User: The target is a bacterial YbhB/YbcL family Raf kinase inhibitor-like protein, with this sequence: MKLESDAFSANGTIPSKYTCDRQDFSPPLKWDAPPTGTQSLALIVDDPDAPMGTFVHWVLYDLPTEITNLPEAVPNDATLASGGTQGKNDFGKLGYGGPCPPSGTHRYFFKLYALDRYLELASGATKEQLEAAMNGHILAAAELIGRYSRQR

The starting design is a 70-residue minibinder: GFYFDDEEEARSLRRELREAAEEFEAALRELKRRGGLSPEEIKALKFLYKAFYNLSKAAYNMLDDILDRR

Folding the sequences together gives this model.
């Protein structure tokens, strides 16, 4: 299972369009087929380079397996029309919040998980709650790393 | 009084915010690097950093809004 974006290359710079310096909506993502037995997908986007611990930018779970991509600008709704439920990021909001490193260049890890079940968590789950629910159910994981430093 | 329609004042404040953010992150990195913090102290500093991160984003966005209206 492989996770990519048409907006930036692995370890490349995230365009400012997807950050607090511009429109701050989610980048497009795409992936290939998850392994046989996958019942749902989950996505976590976080920044481990924050000085006191990881800062969470996006929590998304219970994506249907038929979905093989997300368009840019996924709405910050509790549920997606295509299926999927959004959790709480560290900005205190549902859905995606873009890179906004106070200083320096930070790495943003887009992590996709193929799960052997639907988790059926309510909207607003934290990363920690999602990880606890995923424990023992992960069939595959994929990772895409983008980088960003403030341009303003 | 203070008036945010002044582009120069808004740009100056944004520069100061960036400098303060750099100093704040450097101070937190130094505290973590030195060690000797309890788990509760680390948790409190993570909360402070998350609060600062959210505040910083809001402040930058507000200043950008002011500057972009020009």
């Amino acid at each position: 299972m492989k996770l990519e974006s048409d907006a930036f290359s692995a370890n490349g710079t995230i365009p400012s369009k997807y950050t607090c310096d511009r429109q701050d909506f989610s980048p497009p993502l795409k992936w290939d087929a998850p392994p046989t037995g996958t019942q749902s997908l989950a996505l976590i986007v976080d920044d481990p380079d924050a000085p006191m611990g990881t800062f969470v930018h996006w929590v998304l779970y219970d994506l249907p397996t038929e979905i093989t991509n997300l368009p840019e600008a996924v709405p910050n709704d509790a549920t997606l029309a295509s299926g999927g439920t959004q959790g709480k990021n560290d900005f205190g909001k549902l859905g995606y919040g873009g890179p906004c490193p106070p200083s320096g260049t930070h790495r943003y890890f887009f992590k996709l998980y193929a799960l052997d079940r639907y988790l059926e968590l309510a909207s607003g789950a934290t990363k920690e709650q999602l990880e606890a629910a995923m424990n023992g159910h992960i069939l595959a994981a994929a990772e895409l790393i983008g980088r960003y430093s403030r341009q303003r | 009084g203070f008036y945010f329609d002044d582009e120069e004042e808004a740009r100056s404040l944004r520069r100061e915010l960036r400098e303060a953010a750099e100093e704040f992150e450097a101070a937190l990195r130094e505290l973590k690097r030195r060690g000797g913090l309890s788990p509760e102290e680390i948790k409190a500093l993570k909360f402070l950093y998350k609060a600062f991160y959210n505040l910083s984003k809001a402040a930058y966005n507000m200043l950008d809004d002011i500057l972009d209206r020009r």

What does the site look like?

Expert: It is mostly loops. The target presents hydrophobic residues such as Pro51, Met52, Phe55, Phe91 and Pro102, acids such as Asp24 and Asp90, and the basic Arg22, Arg150 and Arg152. The starting binder has no reliable placement on it. All structures here are computed, so every effect on binding is a prediction, not a measurement.

User: What does Phe52Tyr do in the binder's second helix?

Expert: Predicted affinity is essentially unchanged. The tyrosine lies against target Pro102, but the start has no dependable pose to compare it with. The starting design remains the incumbent.

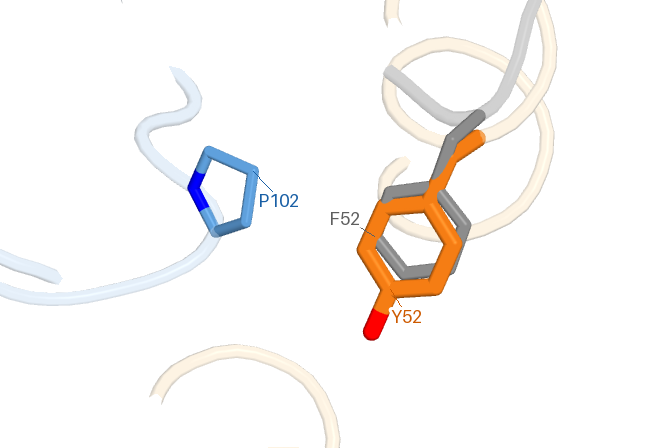
Phe52Tyr beside target Pro102, with the old side chain gray, the new one orange and target residues blue. Throughout, dashed lines are the polar contacts of just the one model drawn; the text goes by what most predictions agree on, which may be fewer bonds.

User: What about Lys46Phe + Asn54Ser, in the same helix?

Expert: Predicted affinity increases greatly, and this design becomes the incumbent. The binder now has a credible pose, with Phe46 resting on target Met52, Gly53, Thr54 and Phe55, while Ser54 only grazes target Asp90 and Phe91. An aromatic ring plausibly suits that largely nonpolar patch better than a charged lysine, but the mutations arrive together, so neither can take the credit alone.

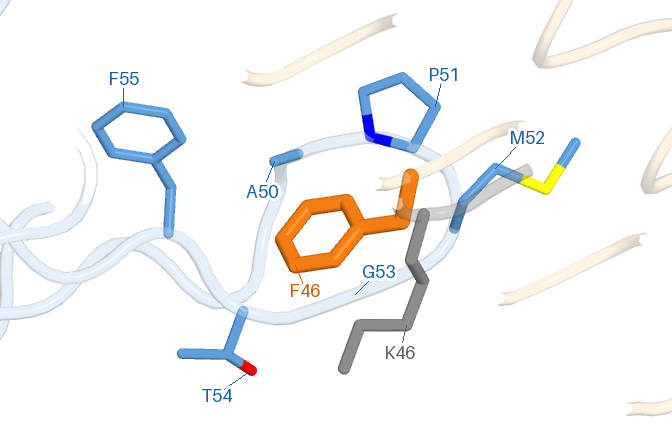
Lys46Phe with the target stretch from Ala50 to Phe55.

User: How does Lys57His fare, further along that helix?

Expert: It is predicted to boost binding and is carried forward. Lys57 forms a salt bridge with target Asp24, hydrogen-bonds to the Gly98 backbone and touches Cys20, Phe91 and Cys100. Histidine hydrogen-bonds to Asp24 instead and still packs against Phe91 and Cys100. A compact polar ring may fit this mixed environment better. Elsewhere, binder Arg14 and Ser54 gain hydrogen bonds to the target backbone, and binder Tyr60 reaches target Cys20.

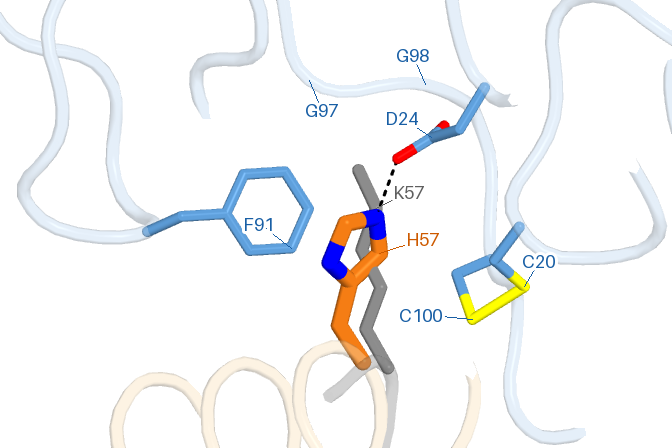
Lys57His among target Cys20, Asp24, Phe91, Gly98 and Cys100.

User: And Lys50Arg, also in helix 2?

Expert: Predicted affinity decreases, so Lys50 stays. Both side chains pack against target Phe55 and Asp90 and form a salt bridge with Asp90, so their own contacts do not explain the difference. Binder Tyr49 does lose touch with target Pro102, which may mean the bulkier arginine shifts the helix.

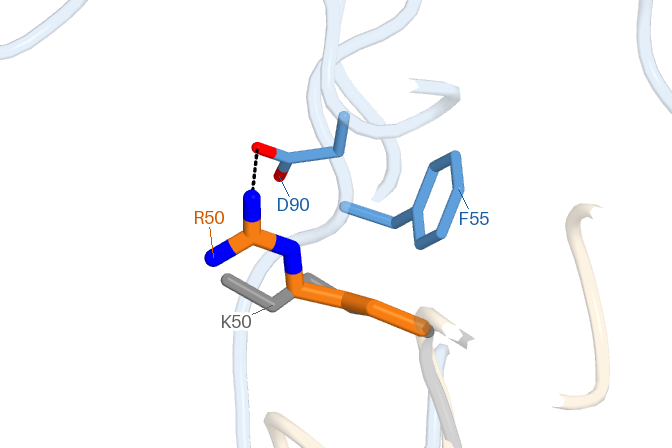
Lys50Arg next to target Phe55 and Asp90.

User: What happens with Tyr60Arg, toward the end of that helix?

Expert: This mutation is predicted to diminish binding, and the incumbent stands. Tyr60 packs against target Cys20, Cys100 and Arg150 and hydrogen-bonds to Arg150. Arginine gives this up and puts a positive charge near Arg150, where repulsion is likely. Binder Arg14 also loses its salt bridge to target Asp21 and its backbone hydrogen bond, and new contacts elsewhere evidently do not compensate.

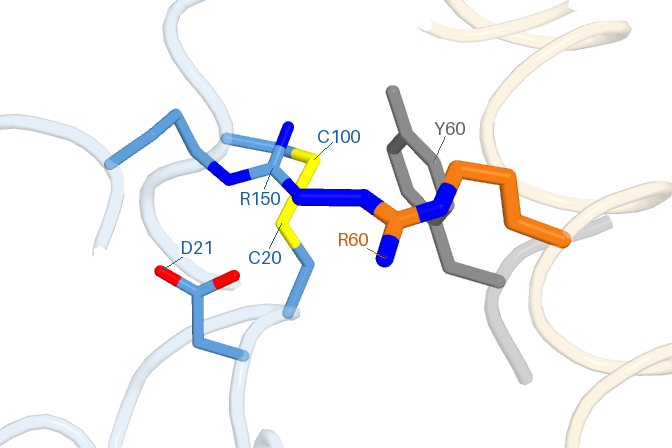
Tyr60Arg with target Cys20, Asp21, Cys100 and Arg150.

User: What is the effect of Tyr49Asn + Tyr53Ser, in the middle of helix 2?

Expert: Predicted affinity decreases sharply, and both tyrosines stay. Tyr49 covers target Ala50, Pro51, Phe55 and Pro102, whereas asparagine merely brushes Pro51, Met52 and Phe55. Tyr53 contacts target Phe55, Phe91 and Cys100 and hydrogen-bonds to the Cys100 backbone, whereas serine keeps only Phe55. Binder Phe46 also slips off target Thr54 and Phe55. Small polar side chains probably leave this hydrophobic surface poorly covered, though the pair does not reveal which loss matters more.

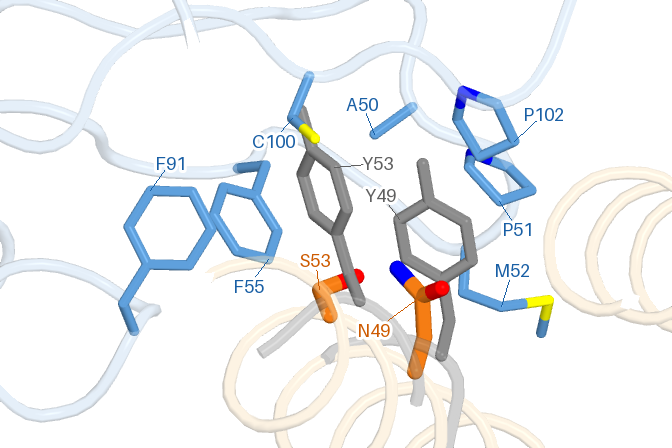
Tyr49Asn + Tyr53Ser with target Ala50, Pro51, Met52, Phe55, Phe91, Cys100 and Pro102.

User: What about Tyr53Val alone?

Expert: Predicted affinity holds about steady, and the incumbent keeps Tyr53. Valine loses the backbone hydrogen bond and the contacts with target Phe91 and Cys100, but packs against Phe55 and Pro102, while binder Leu37 gains target Met52. This suggests that a smaller hydrophobic side chain can serve here and that the hydrogen bond is dispensable.

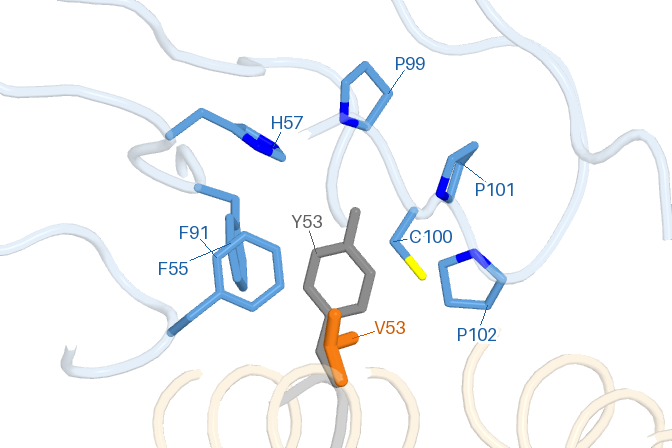
Tyr53Val near target Phe55, His57, Phe91 and Pro99 to Pro102.

User: How does Asn61Val do, late in helix 2?

Expert: Predicted affinity increases, making this the new incumbent. Asparagine hardly reaches target Asp24, while valine packs against both Cys20 and Asp24, so a small nonpolar group seems to sit more snugly here. Binder His57 gains a hydrogen bond to the target Gly98 backbone, Asp64 meets target Arg22, and Leu37 meets target Met52. Binder Arg14 and Ser54 give up their hydrogen bonds to the target backbone.

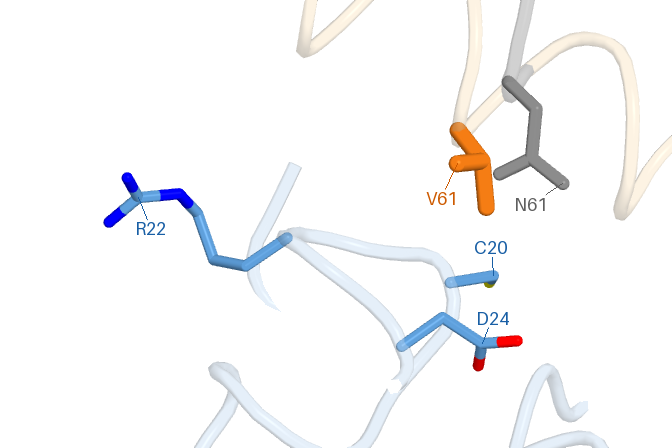
Asn61Val beside target Cys20, Arg22 and Asp24.

User: And Lys32Tyr + Tyr49Lys, one in each helix?

Expert: The pair is predicted to diminish binding severely and is not kept. In the incumbent, Lys32 touches target Met52 and Tyr49 lies on the hydrophobic patch around target Pro51 and Phe55. The mutant has no trustworthy pose, so its contacts cannot be read. A charge on that patch is a plausible cause, but Lys32Tyr may contribute too.

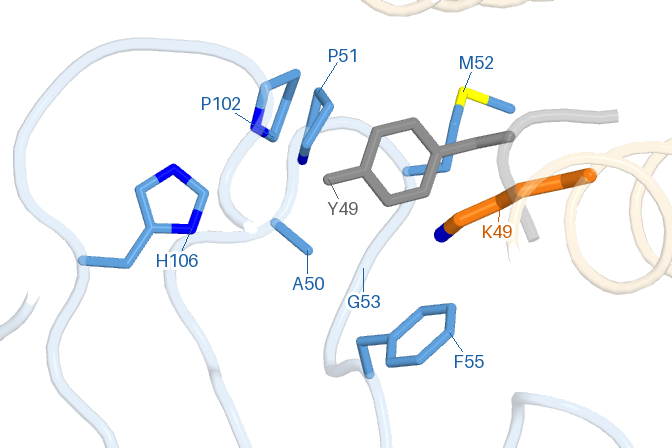
Tyr49Lys with target Ala50, Pro51, Met52, Phe55 and Pro102.

User: What does Glu25Asp do in helix 1?

Expert: It is predicted to boost binding and joins the incumbent. Glutamate packs against target Pro51 and Pro102 and hydrogen-bonds to both the side chain and backbone of Ser103. Aspartate retains only the Pro102 contact and the side-chain hydrogen bond, and binder Arg18 and Ala21 lose some packing as well. The contacts do not account for the gain, though a shorter acid might be easier to accommodate beside the prolines.

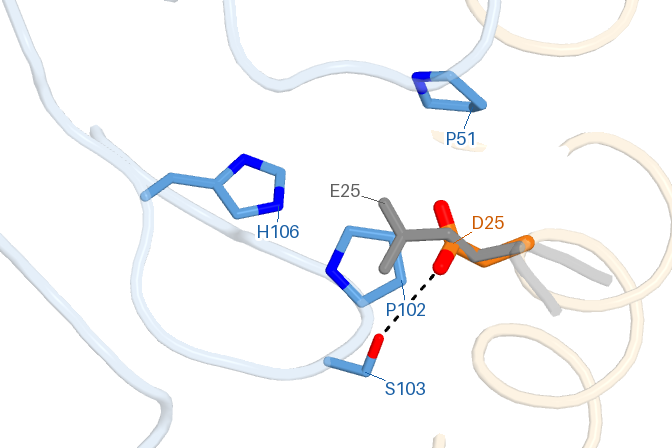
Glu25Asp near target Pro51, Pro102, Ser103 and His106.

User: What about Tyr49Gln alone?

Expert: Predicted affinity decreases, so Tyr49 remains. Glutamine packs against target Pro51 and Met52 and hydrogen-bonds to the backbone of Met52 and Gly53, but abandons Ala50, Phe55 and Pro102. Binder Phe46 also loses target Thr54 and Phe55. The new hydrogen bonds apparently cannot replace the ring's broad packing, a reading consistent with the paired designs carrying asparagine or lysine here.

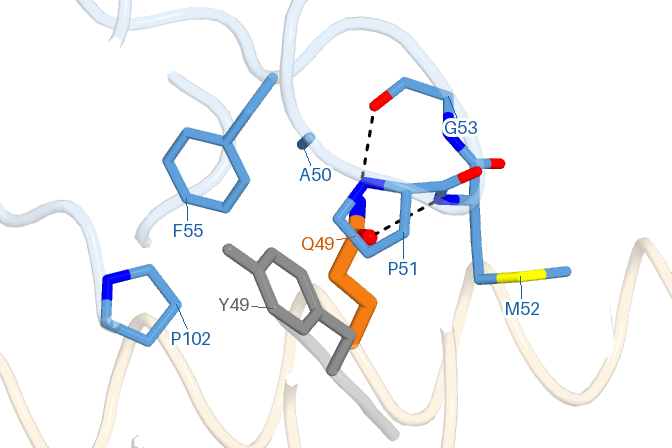
Tyr49Gln with target Ala50 to Gly53, Phe55 and Pro102.

User: How does Arg18Ser fare in helix 1?

Expert: It makes no real difference to predicted binding, and Arg18 stays. Arginine packs against target Arg150 and hydrogen-bonds to the Arg152 backbone, at the price of bringing like charges together. Serine scarcely contacts Arg150, and binder Asp64 loses its salt bridge to target Arg152. Reduced repulsion may roughly cancel the lost interactions.

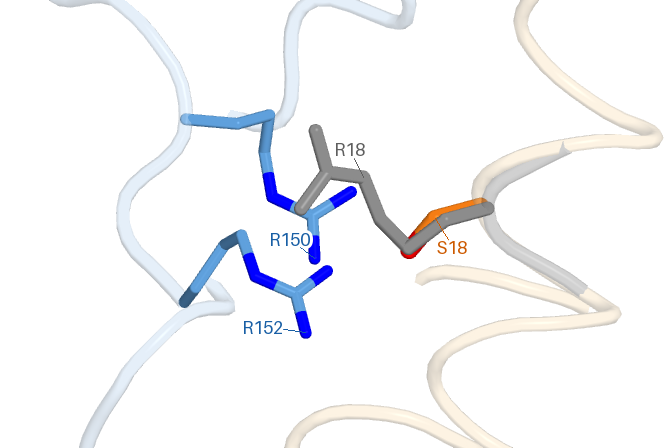
Arg18Ser beside target Arg150 and Arg152.

User: What happens with Lys50Val?

Expert: A large decrease in predicted affinity follows, and the incumbent is retained. Valine still touches target Phe55, but loses both the packing and the salt bridge with Asp90. That charge pair probably matters. Since arginine preserves it and still does worse than lysine, the side chain's shape seems to count too.

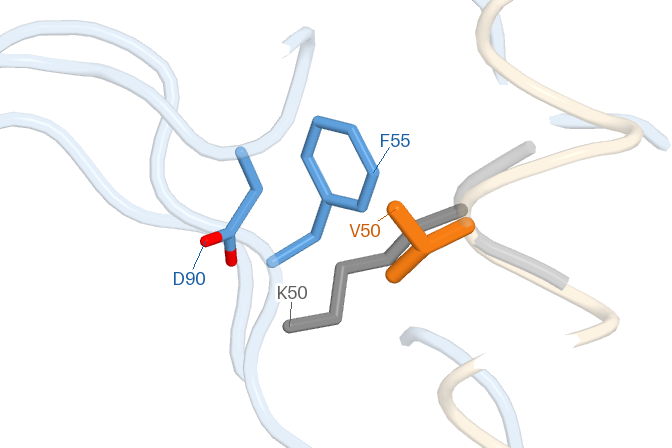
Lys50Val next to target Phe55 and Asp90.

User: And His57Asn?

Expert: The mutation is predicted to diminish binding, so His57 is kept. Histidine contacts target Cys20, Asp24, Phe91 and Cys100 and hydrogen-bonds to Asp24 and the Gly98 backbone. Asparagine keeps only the Phe91 contact, and binder Tyr53 loses touch with the target's own His57. With lysine also less favorable, the position appears to suit a ring that both fills the space and reaches its polar partners.

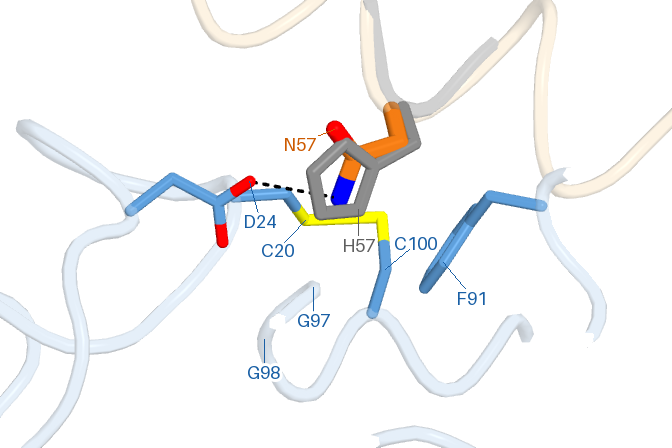
His57Asn among target Cys20, Asp24, Phe91, Gly98 and Cys100.

User: What is the effect of Leu45Arg + Lys50Leu in helix 2?

Expert: Predicted affinity decreases steeply, and neither mutation is adopted. In the incumbent, Leu45 rests on target Met52 and Lys50 pairs with target Asp90, but the mutant cannot be placed with confidence. Leucine cannot form that salt bridge, and arginine brings a charge to a nonpolar contact. Either or both could be responsible.

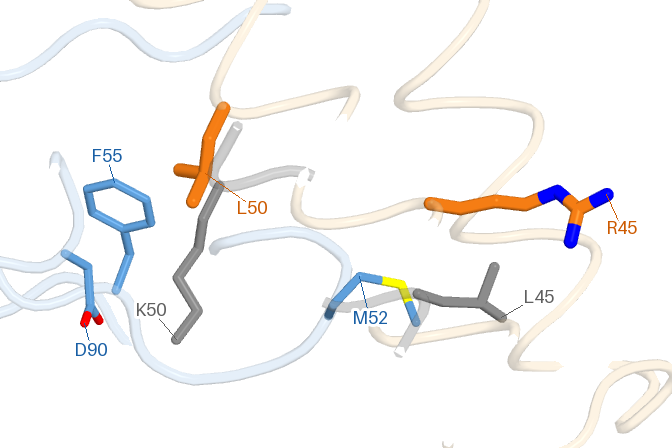
Leu45Arg + Lys50Leu with target Met52, Phe55 and Asp90.

User: What about Ile42Thr, early in helix 2?

Expert: Predicted affinity stays about level, and the incumbent is unchanged. Isoleucine only skims target Met52, while threonine packs against it. The position seems peripheral enough to accept either side chain.

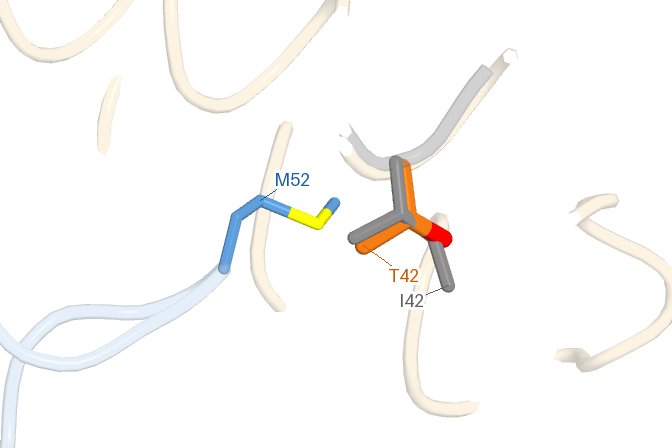
Ile42Thr beside target Met52.

User: Which design is best overall?

Expert: The one carrying Glu25Asp + Lys46Phe + Asn54Ser + Lys57His + Asn61Val, which has a confidently modeled interface and far higher predicted affinity than the start. Its sequence is: GFYFDDEEEARSLRRELREAAEEFDAALRELKRRGGLSPEEIKALFFLYKAFYSLSHAAYVMLDDILDRR

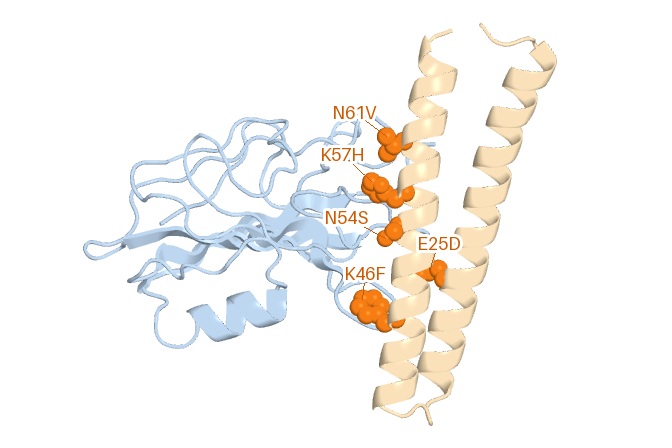
The final complex, with the target pale blue, the binder pale orange and the side chains that differ from the start as orange spheres.

User: So what does this target want from a binder?

Expert: The predictions favor an interface carried mainly by helix 2, with aromatic rings at binder positions 46 and 49 covering the target's surface around Pro51, Met52 and Phe55. Phe46 is supported only together with Ser54. Position 53 takes hydrophobic packing from tyrosine or valine, and position 50 prefers lysine for its salt bridge to target Asp90. Further along, the favored residues are histidine at 57 to hydrogen-bond with target Asp24, tyrosine at 60 against target Cys20 and Arg150, and valine at 61. In helix 1, aspartate at 25 suits target Ser103 and its neighbors, while positions 18 and 42 of the binder tolerate the small polar replacements tried.

The predictions argue against swapping Tyr49 for a nonaromatic polar residue, removing or enlarging the charged group at 50, shrinking His57 to asparagine, and putting a positive charge at 60 beside target Arg150.